# Edits to a minibinder against phosphoribosyl-AMP cyclohydrolase

The target was phosphoribosyl-AMP cyclohydrolase from Lachnospiraceae.

Target sequence: MQVSREPLLERHSMKKRLIWQRQLKSMNKSEQKKYRWAELKKLSDGLLPVVVQDNESNQVLMVAYMNEEAWNKTLETGTMTYYSRSRKELWIKGATSGHYQYVKSLYLDCDYDTLLAKVEQVGAACHTGSRSCFFHQVEK

Starting binder sequence: QEEATYNRAHELFMTLRNRAQRAMNGDTTVKPFKASEEEVLAFLARVVALGDAEDYAEALRRLQRFAAEQ

All structures and binding changes described here were predicted by a computational model rather than measured.

## Arg17Asn

The binder bearing Arg17Asn was predicted to underperform the starting design, which remained the template. From helix 1, the binder's Arg17 had hydrogen-bonded to the target's Gln23 backbone and Ser26 while lying against Met27. The variant could not be placed reliably, perhaps because asparagine is too short to reach these partners.

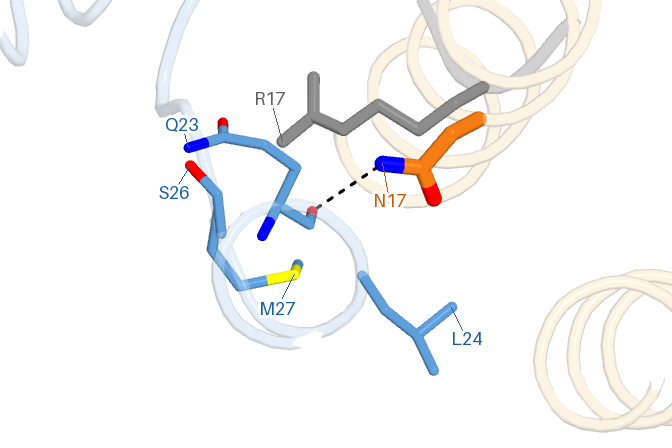
Arg17Asn near target Gln23, Leu24, Ser26 and Met27, with the old side chain in gray, the new one in orange and target residues in blue. Dashes in these pictures mark polar contacts in a single prediction; only those that persist from model to model count as bonds in the text.

## Thr15Ile

Relative to the template, Thr15Ile gave a better predicted binder and was carried forward. Threonine, in helix 1, had only grazed the target's Glu76 and Thr77, whereas isoleucine rested against both. The larger nonpolar side chain probably covered their aliphatic portions more fully.

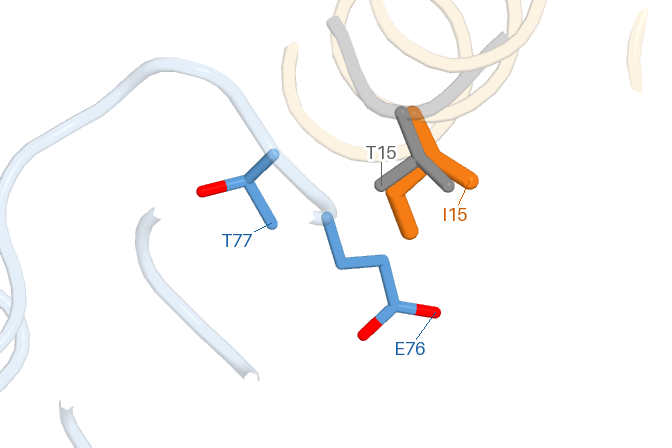
Thr15Ile beside target Glu76 and Thr77.

## Ala23Leu/Thr29Leu

The modelled interaction of the Ala23Leu/Thr29Leu variant gained strength, and it became the template. Binder position 23, in helix 1, made no lasting target contact with either side chain. In the following loop, Thr29 had lain against the target's Lys34, while Leu29 only brushed Arg36. The binder's Arg17 also came near the like-charged target Lys104. These contacts did not explain the gain, and neither edit could be credited alone.

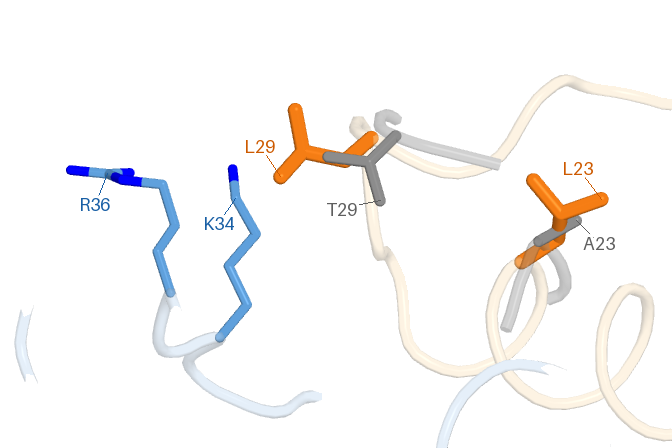
Ala23Leu/Thr29Leu with target Lys34 and Arg36.

## Arg17His

With Arg17His, the binder's predicted hold was much looser than the template's. Histidine kept the hydrogen bond to the target's Gln23 backbone and touched Gln23, Leu24 and Met27, but lost the bond to Ser26. It also removed the close approach of like charges at target Lys104, yet arginine's reach apparently mattered more.

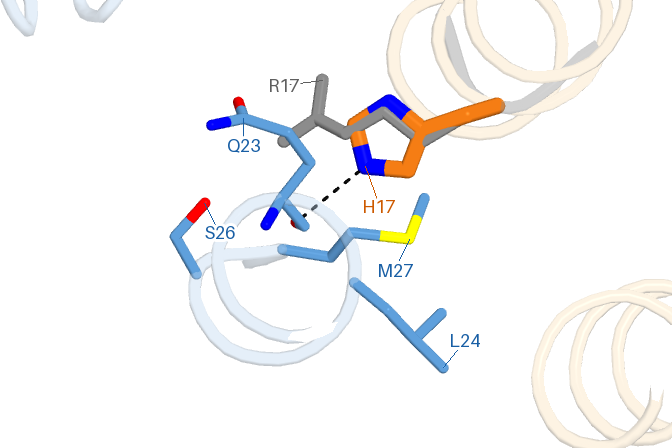
Arg17His among target Gln23, Leu24, Ser26 and Met27.

## Glu54Gln

The predicted outcome of Glu54Gln for target engagement was essentially no change, and the template was kept. This binder loop glutamate had formed a salt bridge with the target's Arg17. Glutamine lay against that arginine instead and hydrogen-bonded to target Ser13, suggesting that a neutral polar residue of similar size could stand in for the charge.

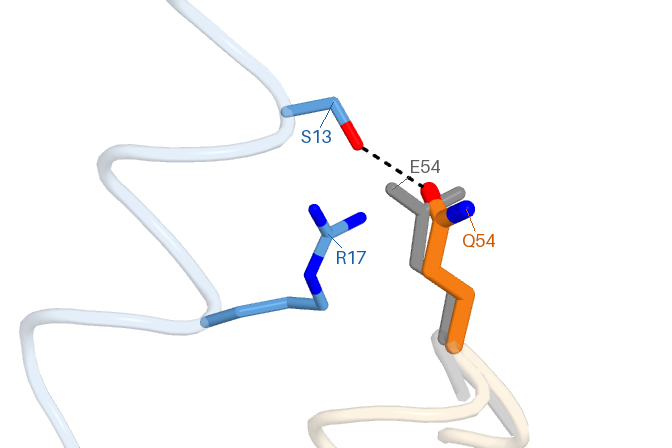
Glu54Gln near target Ser13 and Arg17.

## His10Leu/Asn25Ser/Val48Met

His10Leu/Asn25Ser/Val48Met hurt predicted binding severely relative to the template, leaving no dependable model of the complex. In helix 1, His10 had contacted the target's Trp20, Tyr100 and Tyr102, hydrogen-bonding to the last, and Asn25 had paired with target Gln32 through their backbones. Val48, in helix 2, had met target Trp20, Gln21 and Leu24. Leucine cannot make histidine's side-chain hydrogen bond, but the loss could not be assigned to one edit.

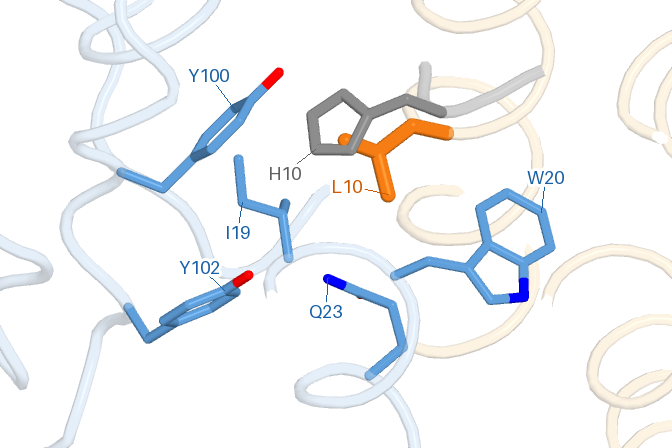
His10Leu with target Ile19, Trp20, Gln23, Tyr100 and Tyr102.

## Phe13Ala/Asn25Ser

The binder bearing Phe13Ala/Asn25Ser fell far short of the template in the predictions. Phe13, in helix 1, had rested on the target's Trp20, whereas alanine touched Leu24 instead. Ser25 kept the backbone bond to target Gln32 and added a hydrogen bond to Lys34. Despite some new contacts elsewhere, binder Glu11 lost its salt bridge to target Lys73, and binder Arg17 left target Gln23. Removing the aromatic ring was a plausible cause, though it was not isolated.

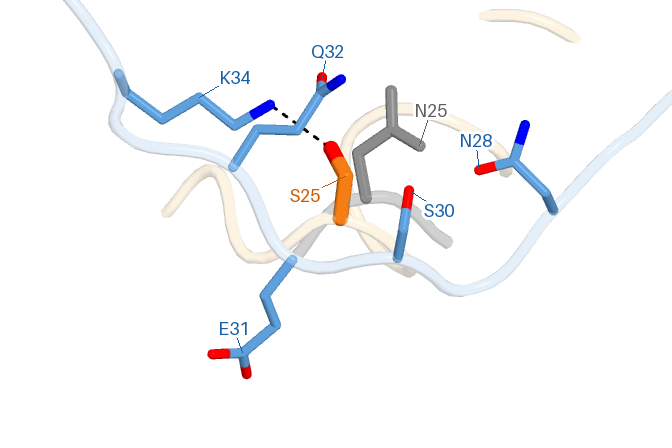
Asn25Ser near target Asn28, Ser30, Glu31, Gln32 and Lys34.

## Asp27Ser

Relative to the template, Asp27Ser made a much poorer predicted binder. The aspartate, in the loop after helix 1, had lain against the target's Lys34, while serine found no steady partner. The binder shifted, separating its His10 from target Tyr102 and its Glu37 from target Lys29. A negative charge beside this lysine-rich target loop may have helped to position it.

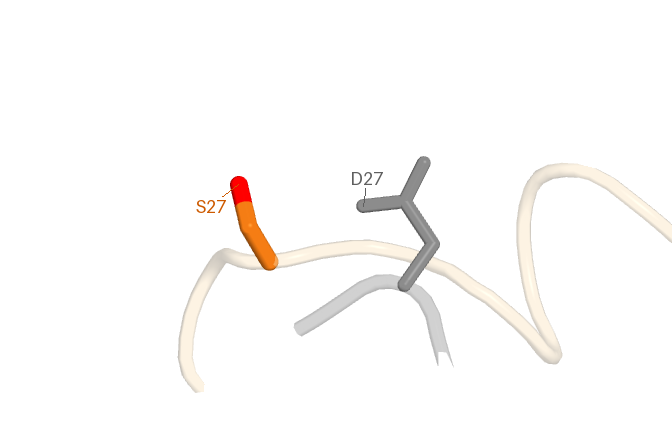
Asp27Ser, with the old binder laid onto the new pose and no target residue close enough to draw.

## Phe13Leu

The modelled interaction of the Phe13Leu variant lost strength against the template. Leucine still touched the target's Trp20, but binder Val47 no longer did. New hydrogen bonds from binder Tyr6, Asn25 and Asp52 to target Trp20, Ser30 and Gln21, respectively, did not compensate. A flat aromatic ring probably suited the tryptophan better than a branched aliphatic chain.

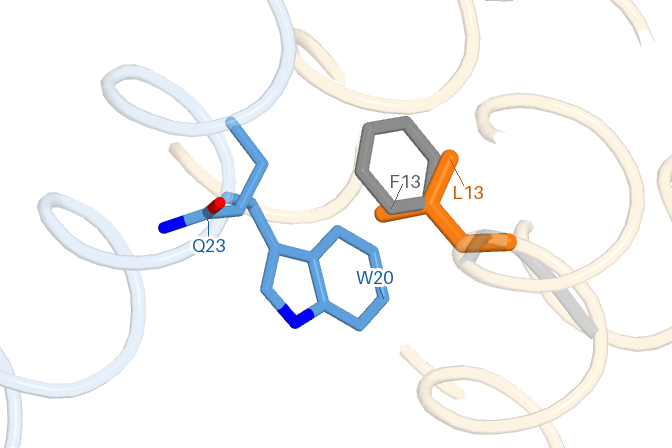
Phe13Leu beside target Trp20 and Gln23.

## Met14Leu/Val48Pro/Tyr56Glu

Met14Leu/Val48Pro/Tyr56Glu greatly loosened the predicted hold compared with the template, and the binder's position became uncertain. Met14, in helix 1, had fitted against the target's Gln23, Thr79 and Tyr102, while Val48 and the helix 3 residue Tyr56 both bordered target Trp20. Branching at 14, a proline in helix 2 or a charge replacing an aromatic ring could each have been responsible.

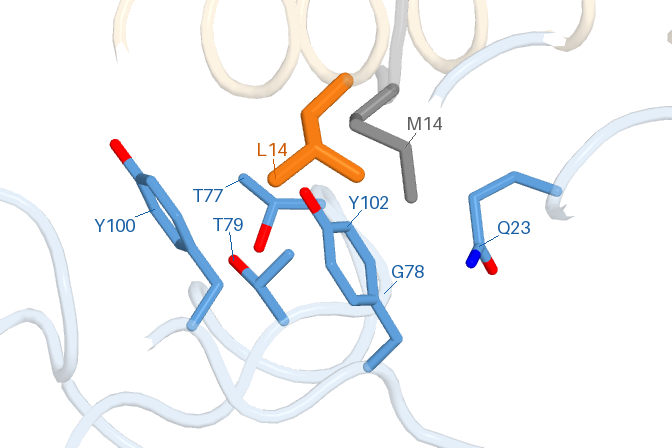
Met14Leu, laid onto the earlier design's pose, near target Gln23, Thr79, Tyr100 and Tyr102.

## His10Ser

For predicted engagement of the target, His10Ser brought a large loss relative to the template. Serine touched and hydrogen-bonded to the target's Trp20 but reached neither Tyr100 nor Tyr102, and binder Tyr56 also left Trp20. New hydrogen bonds from binder Tyr6 and Asp52 did not offset this. Histidine's value likely lay in a ring that spanned all three aromatic residues while bonding to Tyr102.

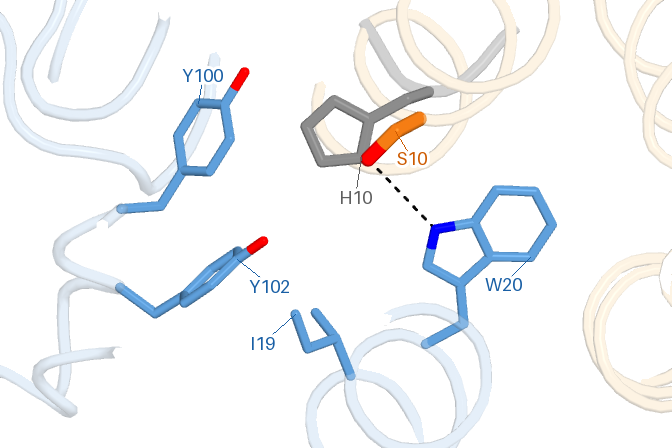
His10Ser with target Ile19, Trp20, Tyr100 and Tyr102.

## Arg17Ile

Arg17Ile hurt predicted binding relative to the template. Isoleucine lay against the target's Gln23, Leu24 and Met27 but made neither of arginine's hydrogen bonds. Binder Asn18 gained a bond to the target's Glu76 backbone, while binder Leu44 lost target Leu24. Like asparagine and histidine, isoleucine lacks the long chain and polar tip that this site seemed to favor. The contacts did not explain why it cost less than histidine.

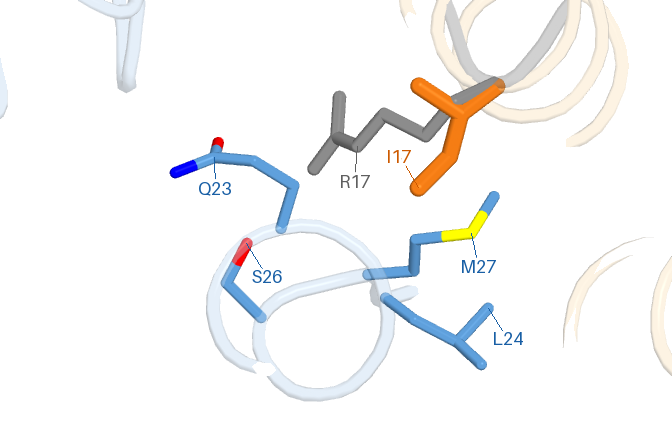
Arg17Ile among target Gln23, Leu24, Ser26 and Met27.

## Asn18Leu/Glu37Asp/Gly51Trp

The binder bearing Asn18Leu/Glu37Asp/Gly51Trp was computed to underperform the template by a wide margin and could not be positioned with confidence. Asn18, in helix 1, had hydrogen-bonded to the target's Leu75 backbone beside Thr77 and Gly78, which a leucine side chain cannot do. Glu37, in helix 2, had formed a salt bridge with target Lys29, and the loop residue Gly51 had skimmed target Arg17 and Trp20. The missing amide, shorter acid and added bulk were not tested separately.

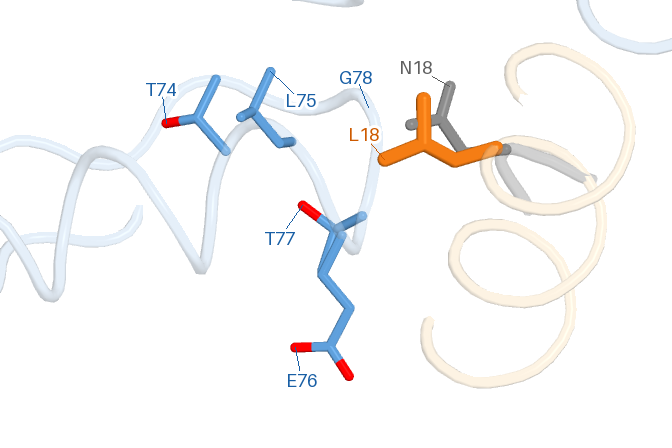
Asn18Leu, laid onto the earlier design's pose, beside target residues Thr74 to Gly78.

## Phe13Tyr/Ile15Thr/Val48Tyr

Relative to the template, Phe13Tyr/Ile15Thr/Val48Tyr gave a far poorer predicted binder with no trustworthy placement. It reversed the edit that had improved contact with the target's Glu76 and Thr77, and it enlarged two side chains bordering target Trp20. Crowding around the tryptophan may have contributed, since the starting design had formed a complex with Thr15.

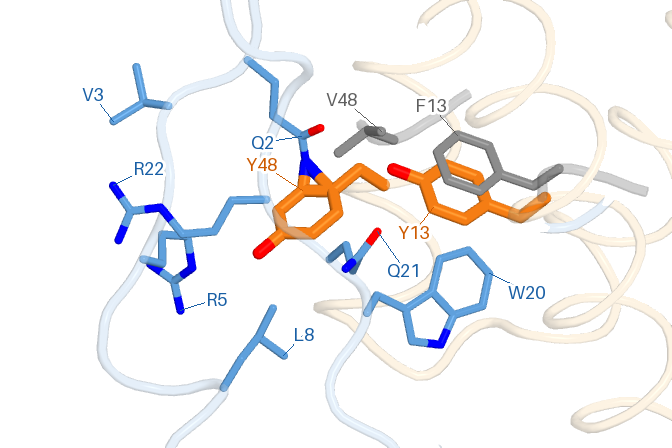
Phe13Tyr and Val48Tyr, with target residues including Trp20, Gln21 and Arg22.

## Ala20Pro

The modelled interaction of the Ala20Pro variant was far weaker than the template's, and its geometry was uncertain. Alanine had made only glancing contact with the target's Met27. Proline lacks the backbone NH needed within a helix, so it probably distorted helix 1 between the contacting binder residues Arg17 and Gln21.

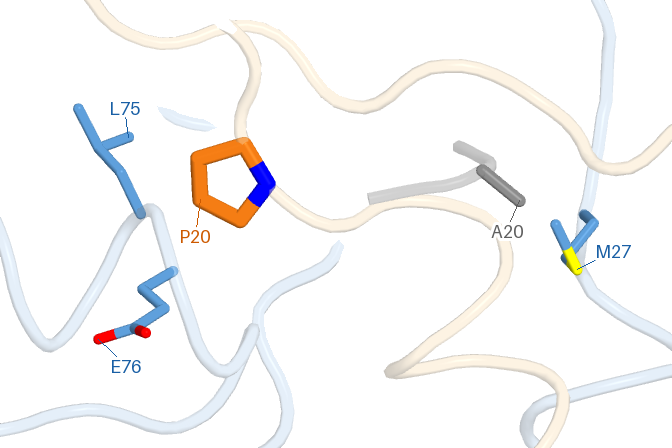
Ala20Pro, laid onto the earlier design's pose, near target Met27, Leu75 and Glu76.

## Glu11Ser/Phe13Asn/Val47Ile

With Glu11Ser/Phe13Asn/Val47Ile, the predicted hold was much looser than the template's, and no reliable complex emerged. Glu11, in helix 1, had supplied the salt bridge to the target's Lys73, while Phe13 and the helix 2 residue Val47 had flanked target Trp20. Losing both the charge and the ring plausibly mattered, but individual effects were unresolved.

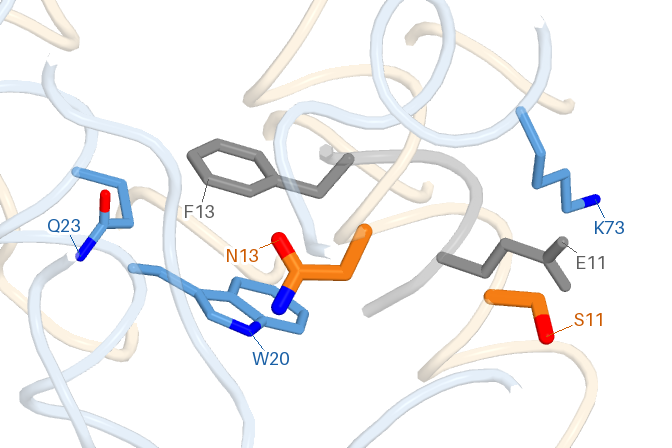
Glu11Ser and Phe13Asn, laid onto the earlier design's pose, with target Trp20, Gln23 and Lys73.

## Asn25Lys/Val48Phe/Asp52Glu

The computed outcome of Asn25Lys/Val48Phe/Asp52Glu was a large loss of engagement against the template, with the binding arrangement left in doubt. Asn25 had contacted the target's Gln32, Val48 had met Trp20, Gln21 and Leu24, and the loop residue Asp52 had just reached target Arg17. Phenylalanine may have been too bulky at 48, or lysine repelled by the nearby target lysines; neither was isolated.

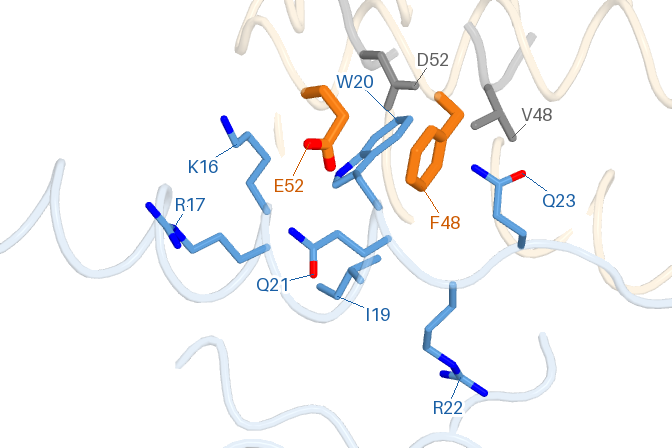
Val48Phe and Asp52Glu, with target residues including Arg17, Trp20 and Gln21.

## Gln1Ser/Arg46Glu/Ala59Lys

Gln1Ser/Arg46Glu/Ala59Lys helped predicted binding and became the new template. Neither the binder's N-terminal residue nor position 46, in helix 2, contacted the target steadily before or after, and Lys59, in helix 3, gave up alanine's contact with target Trp20. Binder Tyr6 and Asn7 gained hydrogen bonds to target Trp20 and the Ala95 backbone, respectively, and Phe13 reached target Leu24. Meanwhile, the binder's Glu37 lost target Lys29, Val47 lost Trp20 and Val48 lost Leu24. The benefit may have come indirectly from a better seating of helix 1, with no single edit identifiable as its source.

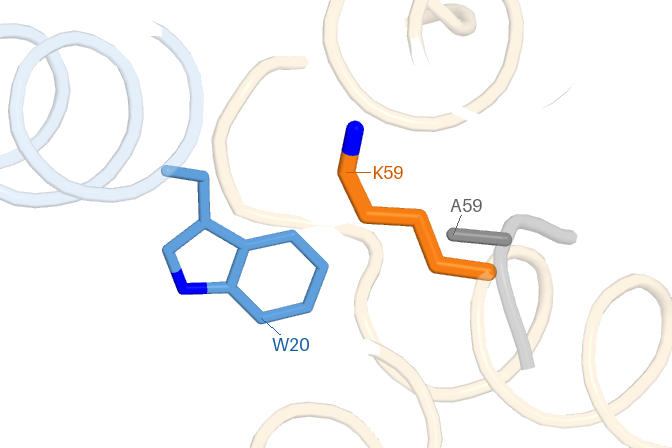
Ala59Lys near target Trp20.

## Glu54Gly

The binder bearing Glu54Gly was predicted to perform far below the template and had no well-defined position. Glu54 had only grazed the target's Ser13 in this template, so lost contacts hardly explained the result. Since glutamine had been tolerated earlier, glycine may have made the loop before helix 3 too flexible.

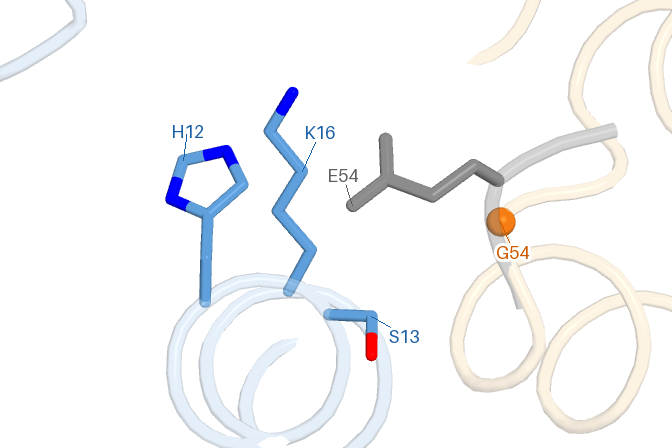
Glu54Gly, laid onto the earlier design's pose, near target His12, Ser13 and Lys16.

## Final design

The best design carried Gln1Ser/Thr15Ile/Ala23Leu/Thr29Leu/Arg46Glu/Ala59Lys. It was predicted to bind far better than the starting design, and its interface was modelled with confidence.

Final binder sequence: SEEATYNRAHELFMILRNRAQRLMNGDTLVKPFKASEEEVLAFLAEVVALGDAEDYAEKLRRLQRFAAEQ

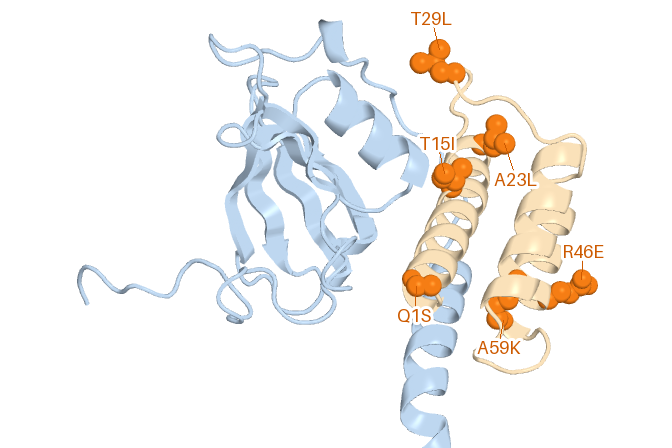
The final complex, with the target in pale blue, the binder in pale orange and side chains that differ from the start as orange spheres.

## What the predictions favored

The predictions favored an intact helix 1 carrying most of the interface, with the target's Trp20 enclosed by binder Tyr6, His10, Phe13, Val48, Tyr56 and Leu63. Single edits supported a hydrogen-bonding ring at 10 that also reached target Tyr100 and Tyr102, an aromatic ring at 13, and nonpolar isoleucine at 15 against target Glu76 and Thr77. They also supported a long arginine at 17 bonding to target Gln23 and Ser26, and aspartate at 27 beside target Lys34.

Binder Glu11 paired with target Lys73, Met14 lay against target Tyr102, and Asn18 bonded to the target's Leu75 backbone. These residues and the compact Val48 appeared worth keeping, although they were only replaced in combination with other edits. Position 54 accepted either glutamate or glutamine.

The predictions argued against shorter side chains at 10, 13, 17 and 27, proline within helix 1 and glycine at 54. Every variant that replaced Val48 also fared much worse. Predicted gains came from filling a loose contact at 15 and from combined edits at the margins of the interface or outside it, with the central residues left unchanged.